# Antibody Fv variants against N-acetyltransferase YjaB

Target, bacterial N-acetyltransferase YjaB: MIQKVNKTEYPELISVWESSVKATHDFLKPEDFIFYKELIPNFFDNVSLYCIKNDQQQIIGFVGTHDESLEMLFVTADQIGKGIGKRLLLYAINELKISKVDVNKENQTATSFYKHFGFEVKSTSDLDGCGKPYPILHLELTKKPLN

Starting Fv, with heavy (HC) and light (LC) chains each numbered sequentially: VH: EVQLVESGGGLIQPGGSLRLSCVVSGFTSRNQALSWIRQAPGKGLEWVSVIMVINFKLYADSVKGRFTISRDSSQNTLYLQMNSLRAEDTAVYYCARGFFLASAWGQGTLVTVSS VL: DIQMTQSPSPLSASVGDRVTITCQASQDIYDNLNWYQQKPGKAPKLLIHDASTLEAGVPSRFSGSGSGTDFTFTISSLQPEDIATYYCQQSLGLSVTFGGGTKVEIK

Folding the sequences together gives this model.
């Protein structure tokens, strides 16, 4: 069941983020990983946050959206490859009406994931959304995914 | 061809207010960090403020509480609202694309705060 | 805050000279350092990012090196159009700080 995140759950989101990024973002310099870990809680109030919990009521994945853009999609490392990311993405597309996502150019797995669900690269940037030199692919949904 | 064009500078008395504008072109402004950086006459460069993706904002301590950064994505325009101006705010104000590196700069607009 | 100290300031050199500017950070910033050129009456221009990576279109006579706390910017053969003030800038952490600048003049 996908549900809204309460502010009291933000520390748990940071743990999910940390687990996910350590498993998926080898290209980050260690000092930039620390920077983003300290920065991301400040972004939570700027996005609409939804999560999936396991049977023990622990958050195992979450999405954050702003307007028509998917800003965050993170799944704990031990749940990657078990369909949690798909469930979150389809919810964001179908219920939250997002049509845009930015992905690090060096994150090939995430790029392939979004392309599989009907996103296409529309442009690139040399800097990421915080202004650090991590190139970004700007993807837009051009074909809605089948059920 | 990235371009940034500042306007709104002028002469103002201490305690006054000014609003600076920066019209950008050649890139999609909503998915980029945009900064204000200033240079007092004959002095070096000082970062002032940044607006990041999803409108996350940061300010230098020297302007926090007095300056407000904002952006209008439909007009590709960055703003700096400057209130309670002081003599030490006198500078050329540049807008720039980026934060940790300023990859493109405007030509600046002069703000003079003097009695 | 991370303090950035540039030297020399100012610097006078002849056309064709090798020019070296140094920048020292008050703490380890790894390779998170950028170099800008500001010609008289103009806005700054980014030349080098991450200590040594040249921006597209920047002449090969410009180079940067260093890591940790000590950084060097070099013009291998000074040209008349290189008269400018050069700034280093650290890019580690939530605030950005610039060095005091090095004004390069032709003697």
């Amino acid at each position: 069941m996908i549900q809204k995140v309460n502010k009291t759950e933000y520390p748990e989101l940071i743990s999910v983020w940390e687990s996910s990024v350590k498993a998926t973002h080898d290209f980050l310099k260690p000092e930039d990983f620390i920077f983003y870990k300290e920065l991301i809680p400040n972004f939570f109030d700027n996005v609409s946050l939804y999560c999936i919990k396991n049977d023990q009521q622990q958050i195992i994945g979450f999405v954050g959206t702003h307007d028509e853009s998917l800003e965050m999609l993170f799944v704990t490392a031990d749940q990657i490859g078990k369909g949690i990311g798909k469930r979150l993405l389809l919810y964001a597309i179908n219920e939250l009406k997002i049509s845009k996502v930015d992905v690090n150019k060096e994150n090939q797995t995430a790029t392939s994931f979004y392309k599989h669900f009907g996103f296409e690269v529309k442009s690139t940037s040399d800097l990421d959304g915080c202004g650090k030199p991590y190139p970004i692919l700007h993807l837009e949904l051009t074909k809605k995914p089948l059920n | 061809e990235v371009q940034l064009v500042e306007s709104g500078g002028g002469l103002i008395q201490p305690g006054g207010s000014l609003r600076l504008s920066c019209v950008v072109s050649g890139f999609t402004s909503r998915n980029q960090a945009l900064s204000w950086i200033r240079q007092a006459p004959g002095k070096g460069l000082e970062w002032v403020s940044v607006i990041m993706v999803i409108n996350f904002k940061l300010y230098a301590d020297s302007v926090k509480g007095r300056f407000t950064i904002s952006r209008d994505s439909s007009q590709n325009t960055l703003y700096l609202q400057m209130n309670s101006l002081r003599a030490e705010d006198t500078a050329v104000y540049y807008c720039a694309r980026g934060f940790f590196l300023a990859s493109a700069w405007g030509q600046g607009t002069l703000v003079t705060v003097s009695s | 805050d991370i303090q950035m100290t540039q030297s020399p300031s100012p610097l006078s050199a002849s056309v064709g000279d090798r020019v070296t500017i140094t920048c020292q950070a008050s703490q380890d910033i790894y390779d998170n350092l950028n170099w800008y050129q500001q010609k008289p009456g103009k806005a700054p221009k980014l030349l080098i990012h991450d200590a040594s990576t040249l921006e597209a279109g920047v002449p090969s006579r410009f180079s940067g090196s260093g890591s940790g706390t000590d950084f060097t910017f070099t013009i291998s053969s000074l040209q008349p159009e290189d008269i400018a003030t050069y700034y280093c800038q650290q890019s580690l952490g939530l605030s950005v700080t610039f060095g005091g600048g090095t004004k390069v003049e032709i003697k």

Every verdict on binding comes from a predicted interface, so structures and outcomes alike are computed, not measured.

## CDR-H3 and the light chain contacts

HC F99L + HC F100E + LC D50E underperforms the starting Fv, the initial reference, in silico. HC F100 lies against target F35, C130, G131 and K132, and glutamate trades that broad contact for a salt bridge to K132. The other two positions keep their contacts, so the lost aromatic packing is the likeliest cause.

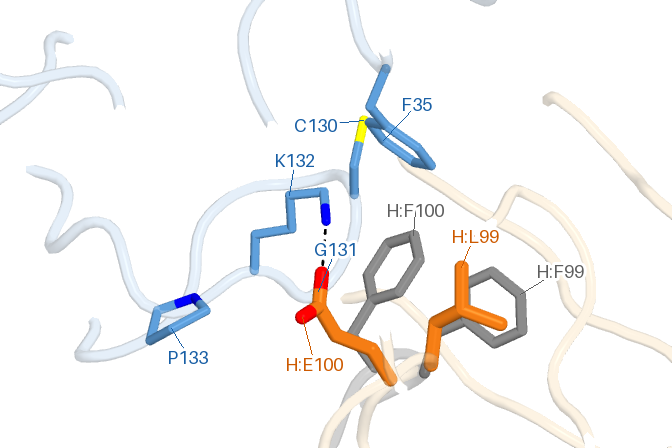
HC F100E + HC F99L near target F35, C130 and K132, with old side chains gray, new ones orange and target residues blue. Only one of the repeated predictions is pictured each time, with dashes for its possible hydrogen bonds; the text counts only contacts that most of the models share.

LC N32L + LC D50I underperforms by a wide margin in silico. In the reference, LC N32 hydrogen-bonds to target K29 and E31, and LC D50 forms a salt bridge with K29. Aliphatic side chains can make neither interaction, but the variant has no reliable predicted placement, so its contacts are unknown.

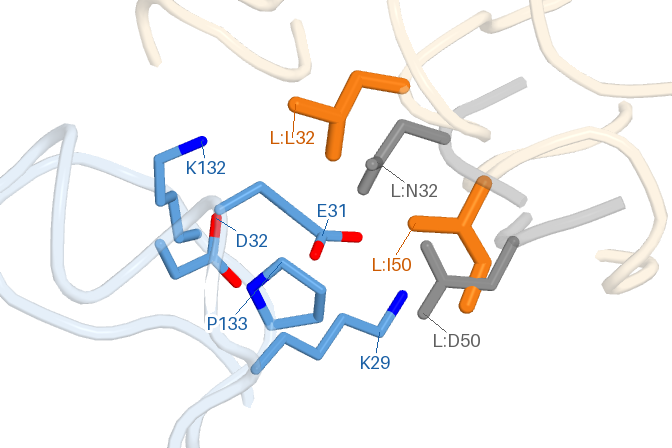
LC N32L + LC D50I near target K29, E31 and P133.

## CDR-H2 and the surrounding loops

HC I54L outperforms the reference in silico and is carried forward. Both isomers sit against target F43, V47, H66 and E71, though leucine gives up the contacts with N46. Elsewhere, HC V53 gains packing with target F43 and LC H49 with target P133, while HC N31 loses its packing against target H138 and gains a hydrogen bond to D102. Moving the branch away from the backbone may let the loop settle better.

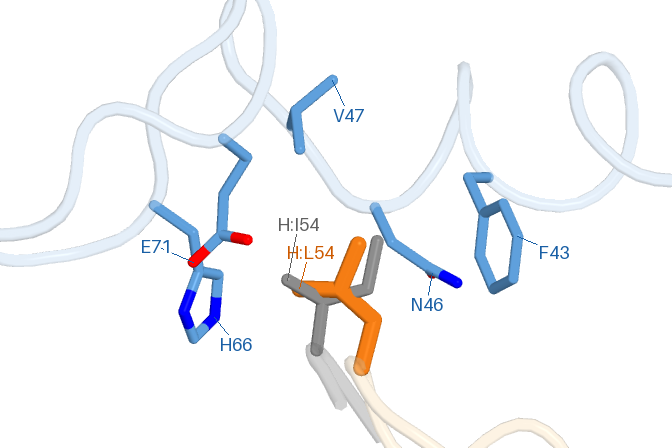
HC I54L among target F43, N46, V47, H66 and E71.

Against this new reference, HC L54S + HC F100L + LC L94W underperforms in silico. Serine only grazes target H66 and E71, and HC L100 no longer packs against target G131. The tryptophan extends from target F35 to L39 and N42, and the Fv shifts, giving HC F56 new contacts but costing CDR-H1 hydrogen bonds. The added packing apparently cannot offset the losses.

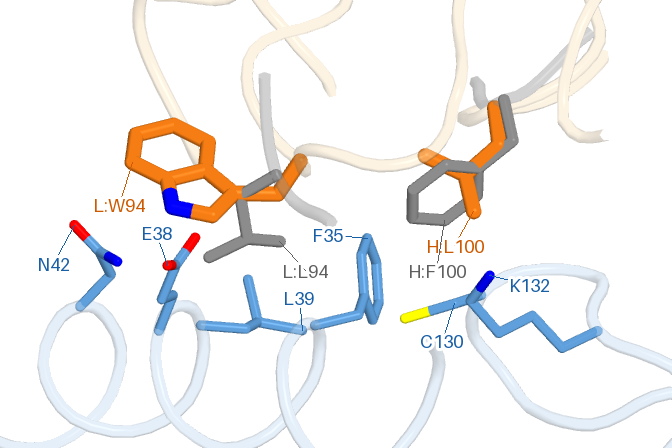
HC F100L + LC L94W near target F35, L39, N42 and K132, with the old binder laid onto the new pose.

With HC F56Q + LC D50Q, the Fv strongly underperforms in silico. HC Q56 still meets target N42 and F43 but loses L39, and LC Q50 loses the salt bridge to target K29. A flexible amide is probably a poor substitute for a ring on this largely hydrophobic helical surface, although the pair does not separate the two effects.

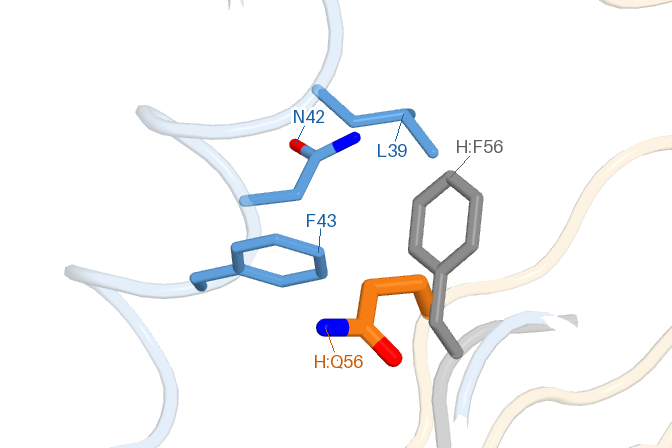
HC F56Q beside target L39, N42 and F43.

HC L54A + HC F56H + HC L101F heavily underperforms the reference in silico. The histidine and phenylalanine keep their predecessors' partners, whereas alanine gives up the packing against target F43, V47, H66 and E71. An underfilled pocket is a plausible cause, though the other mutations may contribute.

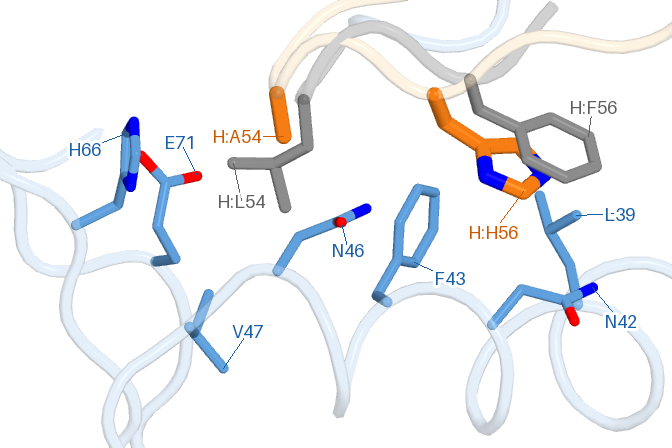
HC L54A + HC F56H near target L39, F43, V47, H66 and E71.

HC V53L performs on a par with the reference in silico and is not kept. Leucine retains the packing against target F43 and G129 and the backbone hydrogen bond to G129, and it also reaches C130. HC N31 loses its bond to target D102, with no evident net cost.

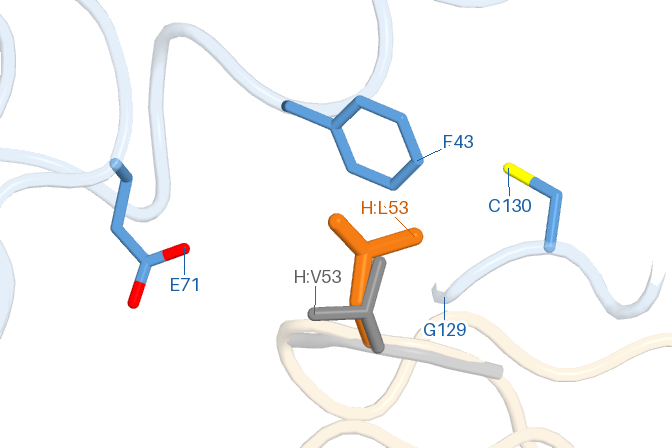
HC V53L beside target F43, G129 and C130.

## Polar contacts of CDR-L2 and CDR-H1

LC D50S roughly matches the reference in silico, so aspartate stays. Serine loses the salt bridge and only brushes target K29 and P133. The bridge therefore seems dispensable, which points to LC N32L and HC F56Q as the likelier problems in the earlier pairs.

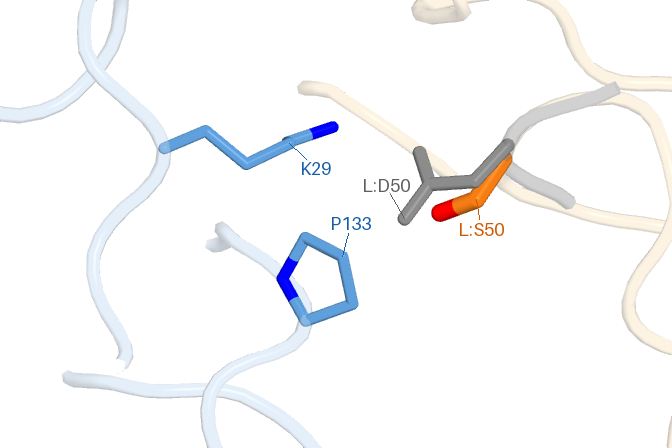
LC D50S near target K29 and P133.

HC N31T makes little difference in silico and is not adopted. The hydrogen bonds from asparagine to target D102 and H138 give way to glancing contacts. Such bonds may earn little because water can satisfy the same groups.

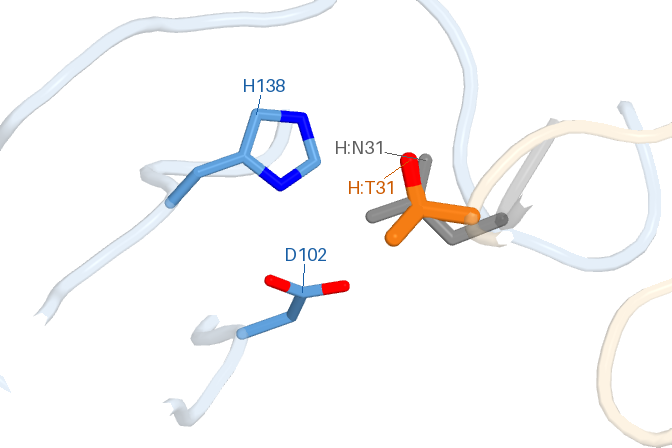
HC N31T near target D102 and H138.

## Heavy chain contacts around target F43 and the L127–P133 loop

In silico, HC R97M + HC S103F underperforms the reference. Both original residues lightly touch target L127; the methionine makes no lasting contact, while the phenylalanine packs against it. LC H49 also loses target P133. Changing the base of CDR-H3 may disturb the loop's support, but the contacts do not establish this.

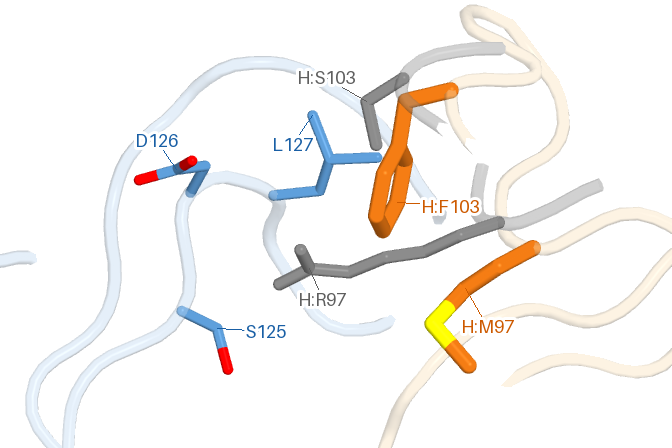
HC S103F + HC R97M near target S125, D126 and L127.

The single mutation HC L54H underperforms in silico. Histidine keeps target F43 and E71 and regains the backbone hydrogen bond to N46, but loses V47 and H66. A flat, polar ring seems to fill this pocket less well than leucine does.

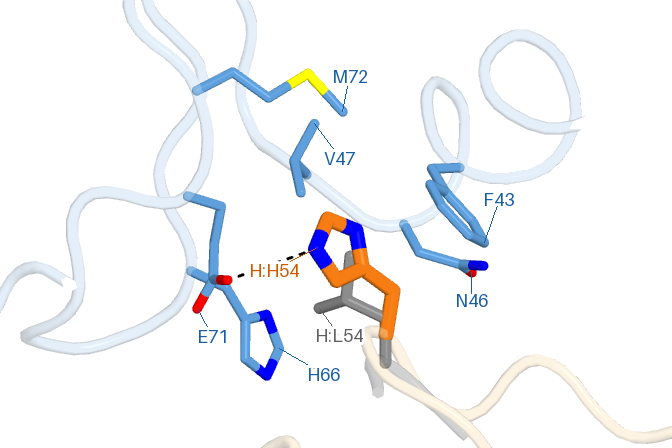
HC L54H among target F43, N46, V47, H66 and E71.

The variant carrying HC M52L underperforms the reference in silico. Either side chain rests on target C130, and the only contact lost is between LC H49 and target P133. Methionine's longer, unbranched chain may fit better, but the contacts explain little here.

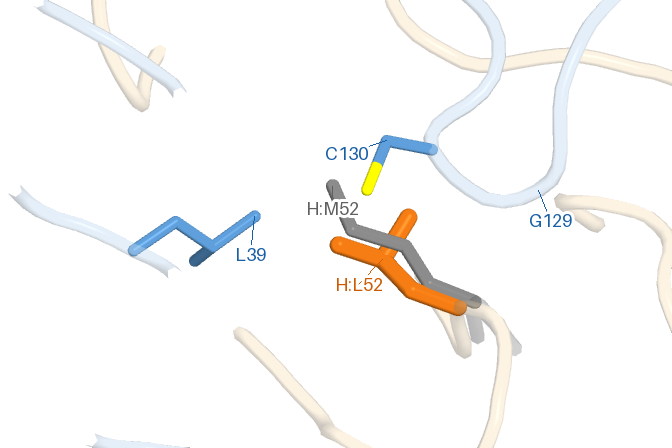
HC M52L near target L39, G129 and C130.

HC R30Q + HC L101Y underperforms sharply in silico. Neither residue at HC 30 holds a steady contact, and tyrosine meets target L127 and P133 as leucine does. However, HC N31 loses target D102 and LC H49 loses target P133. The bulky ring may crowd the site, or the arginine's charge may matter at a distance.

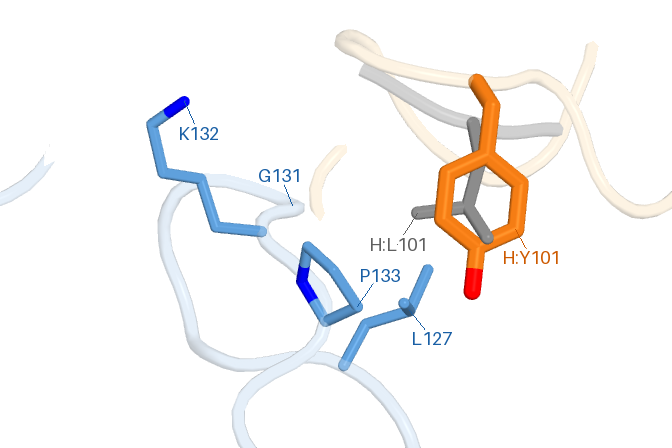
HC L101Y beside target L127, G131 and P133.

HC V53I + LC V96T comes out level with the reference in silico and is left behind. Isoleucine loses target F43 but keeps the packing and backbone hydrogen bond with G129, while LC 96 has no steady target contact either way. HC 53 appears tolerant of modest changes in shape.

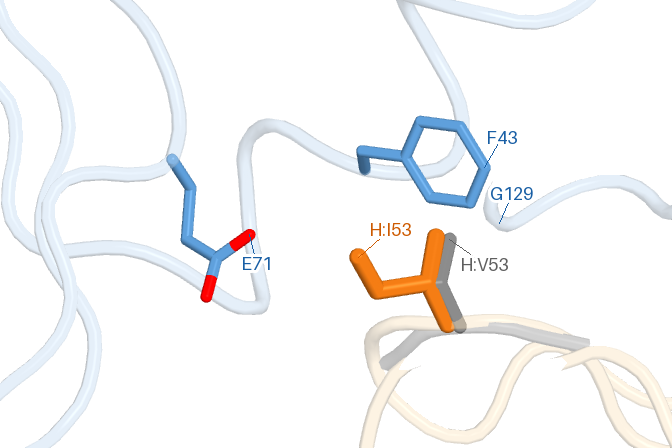
HC V53I near target F43, E71 and G129.

The combination HC M52F + HC V53S + HC R97Y underperforms in silico. Phenylalanine adds target F43 to its contact with C130, serine loses its packing and the backbone bond to G129, and tyrosine finds no lasting partner. HC Q32 moves from target S125 to D128, G129 and G131. The broken backbone pairing may be responsible, though other variants at HC 52 and HC 97 also underperform.

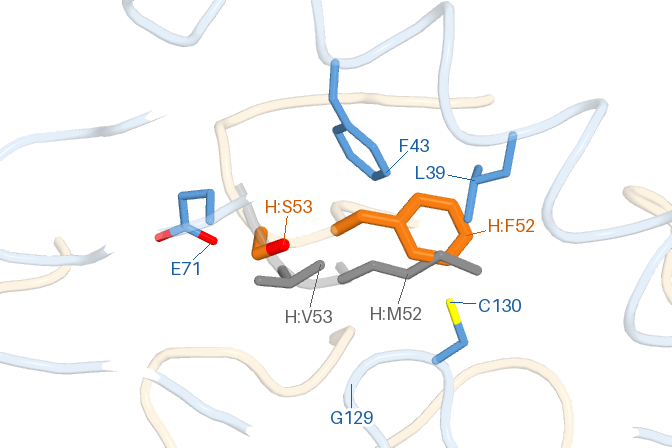
HC M52F + HC V53S near target F43, G129 and C130.

HC V53K + HC F56Y + LC S91A outperforms in silico and becomes the reference. Lysine preserves the packing with target F43 and G129, presumably through its aliphatic stem, along with the backbone bond. Tyrosine covers target L39, N42 and F43 as phenylalanine does, and LC 91 still just grazes target K132. The unchanged contacts do not explain the gain, and no single mutation can be credited.

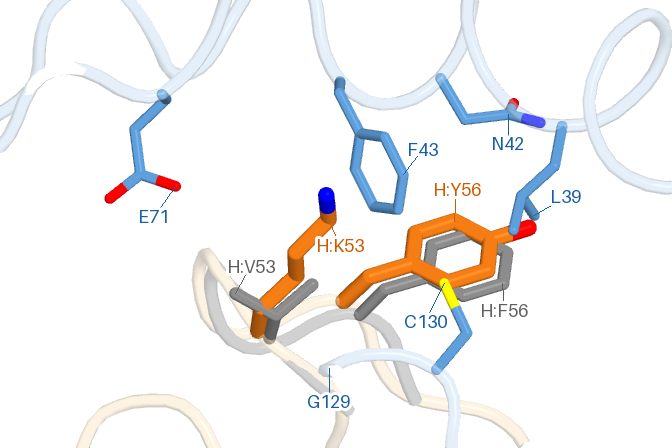
HC V53K + HC F56Y near target L39, N42, F43, E71 and G129.

Adding HC F99H + HC L101V gives a variant that outperforms that reference in silico, and both mutations are kept. HC 99 remains in marginal contact with target C130 and G131. Valine retains target L127 and P133 and adds a backbone hydrogen bond with G131, perhaps because a shorter side chain lets the loops approach. HC R30 also gains a salt bridge to target D102, and HC L54 a backbone hydrogen bond to target N46. The improvement belongs to the pair.

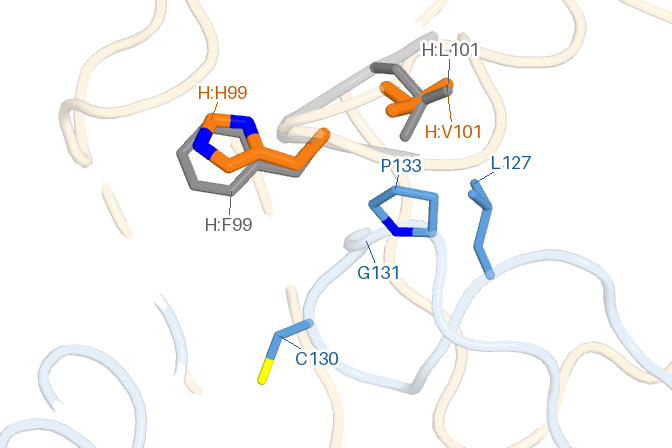
HC L101V + HC F99H near target L127, C130, G131 and P133.

## The whole interface

This last variant is the best overall and far outperforms the starting Fv in silico. It carries HC V53K + HC I54L + HC F56Y + HC F99H + HC L101V + LC S91A.

Final Fv: VH: EVQLVESGGGLIQPGGSLRLSCVVSGFTSRNQALSWIRQAPGKGLEWVSVIMKLNYKLYADSVKGRFTISRDSSQNTLYLQMNSLRAEDTAVYYCARGHFVASAWGQGTLVTVSS VL: DIQMTQSPSPLSASVGDRVTITCQASQDIYDNLNWYQQKPGKAPKLLIHDASTLEAGVPSRFSGSGSGTDFTFTISSLQPEDIATYYCQQALGLSVTFGGGTKVEIK

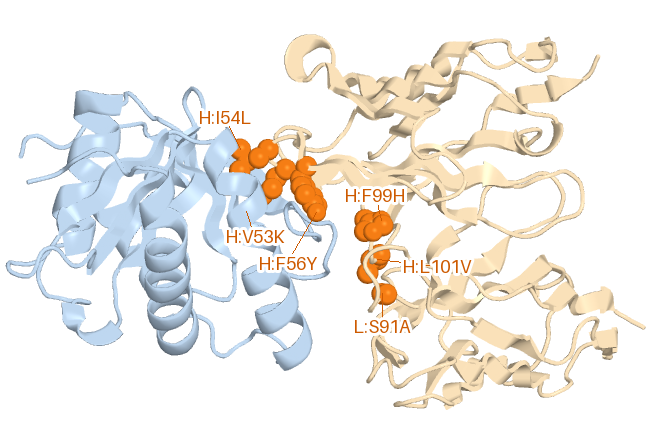
The final complex, with the target pale blue, the binder pale orange and side chains that differ from the start as orange spheres.

The predictions favor well-fitted hydrophobic packing around target F43. Leucine is the best residue tried at HC 54, in the pocket of target F43, V47, H66 and E71. HC 56 does best in variants with phenylalanine or tyrosine across target L39, N42 and F43.

Along the target's L127–P133 loop, they favor backbone pairing flanked by packing. HC 53 accepts valine, leucine, isoleucine or lysine, all of which keep the bond to target G129. The preferred designs have methionine at HC 52 on target C130, phenylalanine at HC 100 between target F35 and K132, and a compact aliphatic residue at HC 101.

Polar contacts appear unequal. LC N32, bonded to target K29 and E31, seems worth preserving, whereas the LC D50 salt bridge and the HC N31 hydrogen bonds can each go with little change in predicted binding. The predictions argue against small or polar residues at HC 54, glutamine or histidine at HC 56, losing the ring at HC 100, adding one at HC 101, and replacing HC R97, though most of these warnings rest on combined mutations.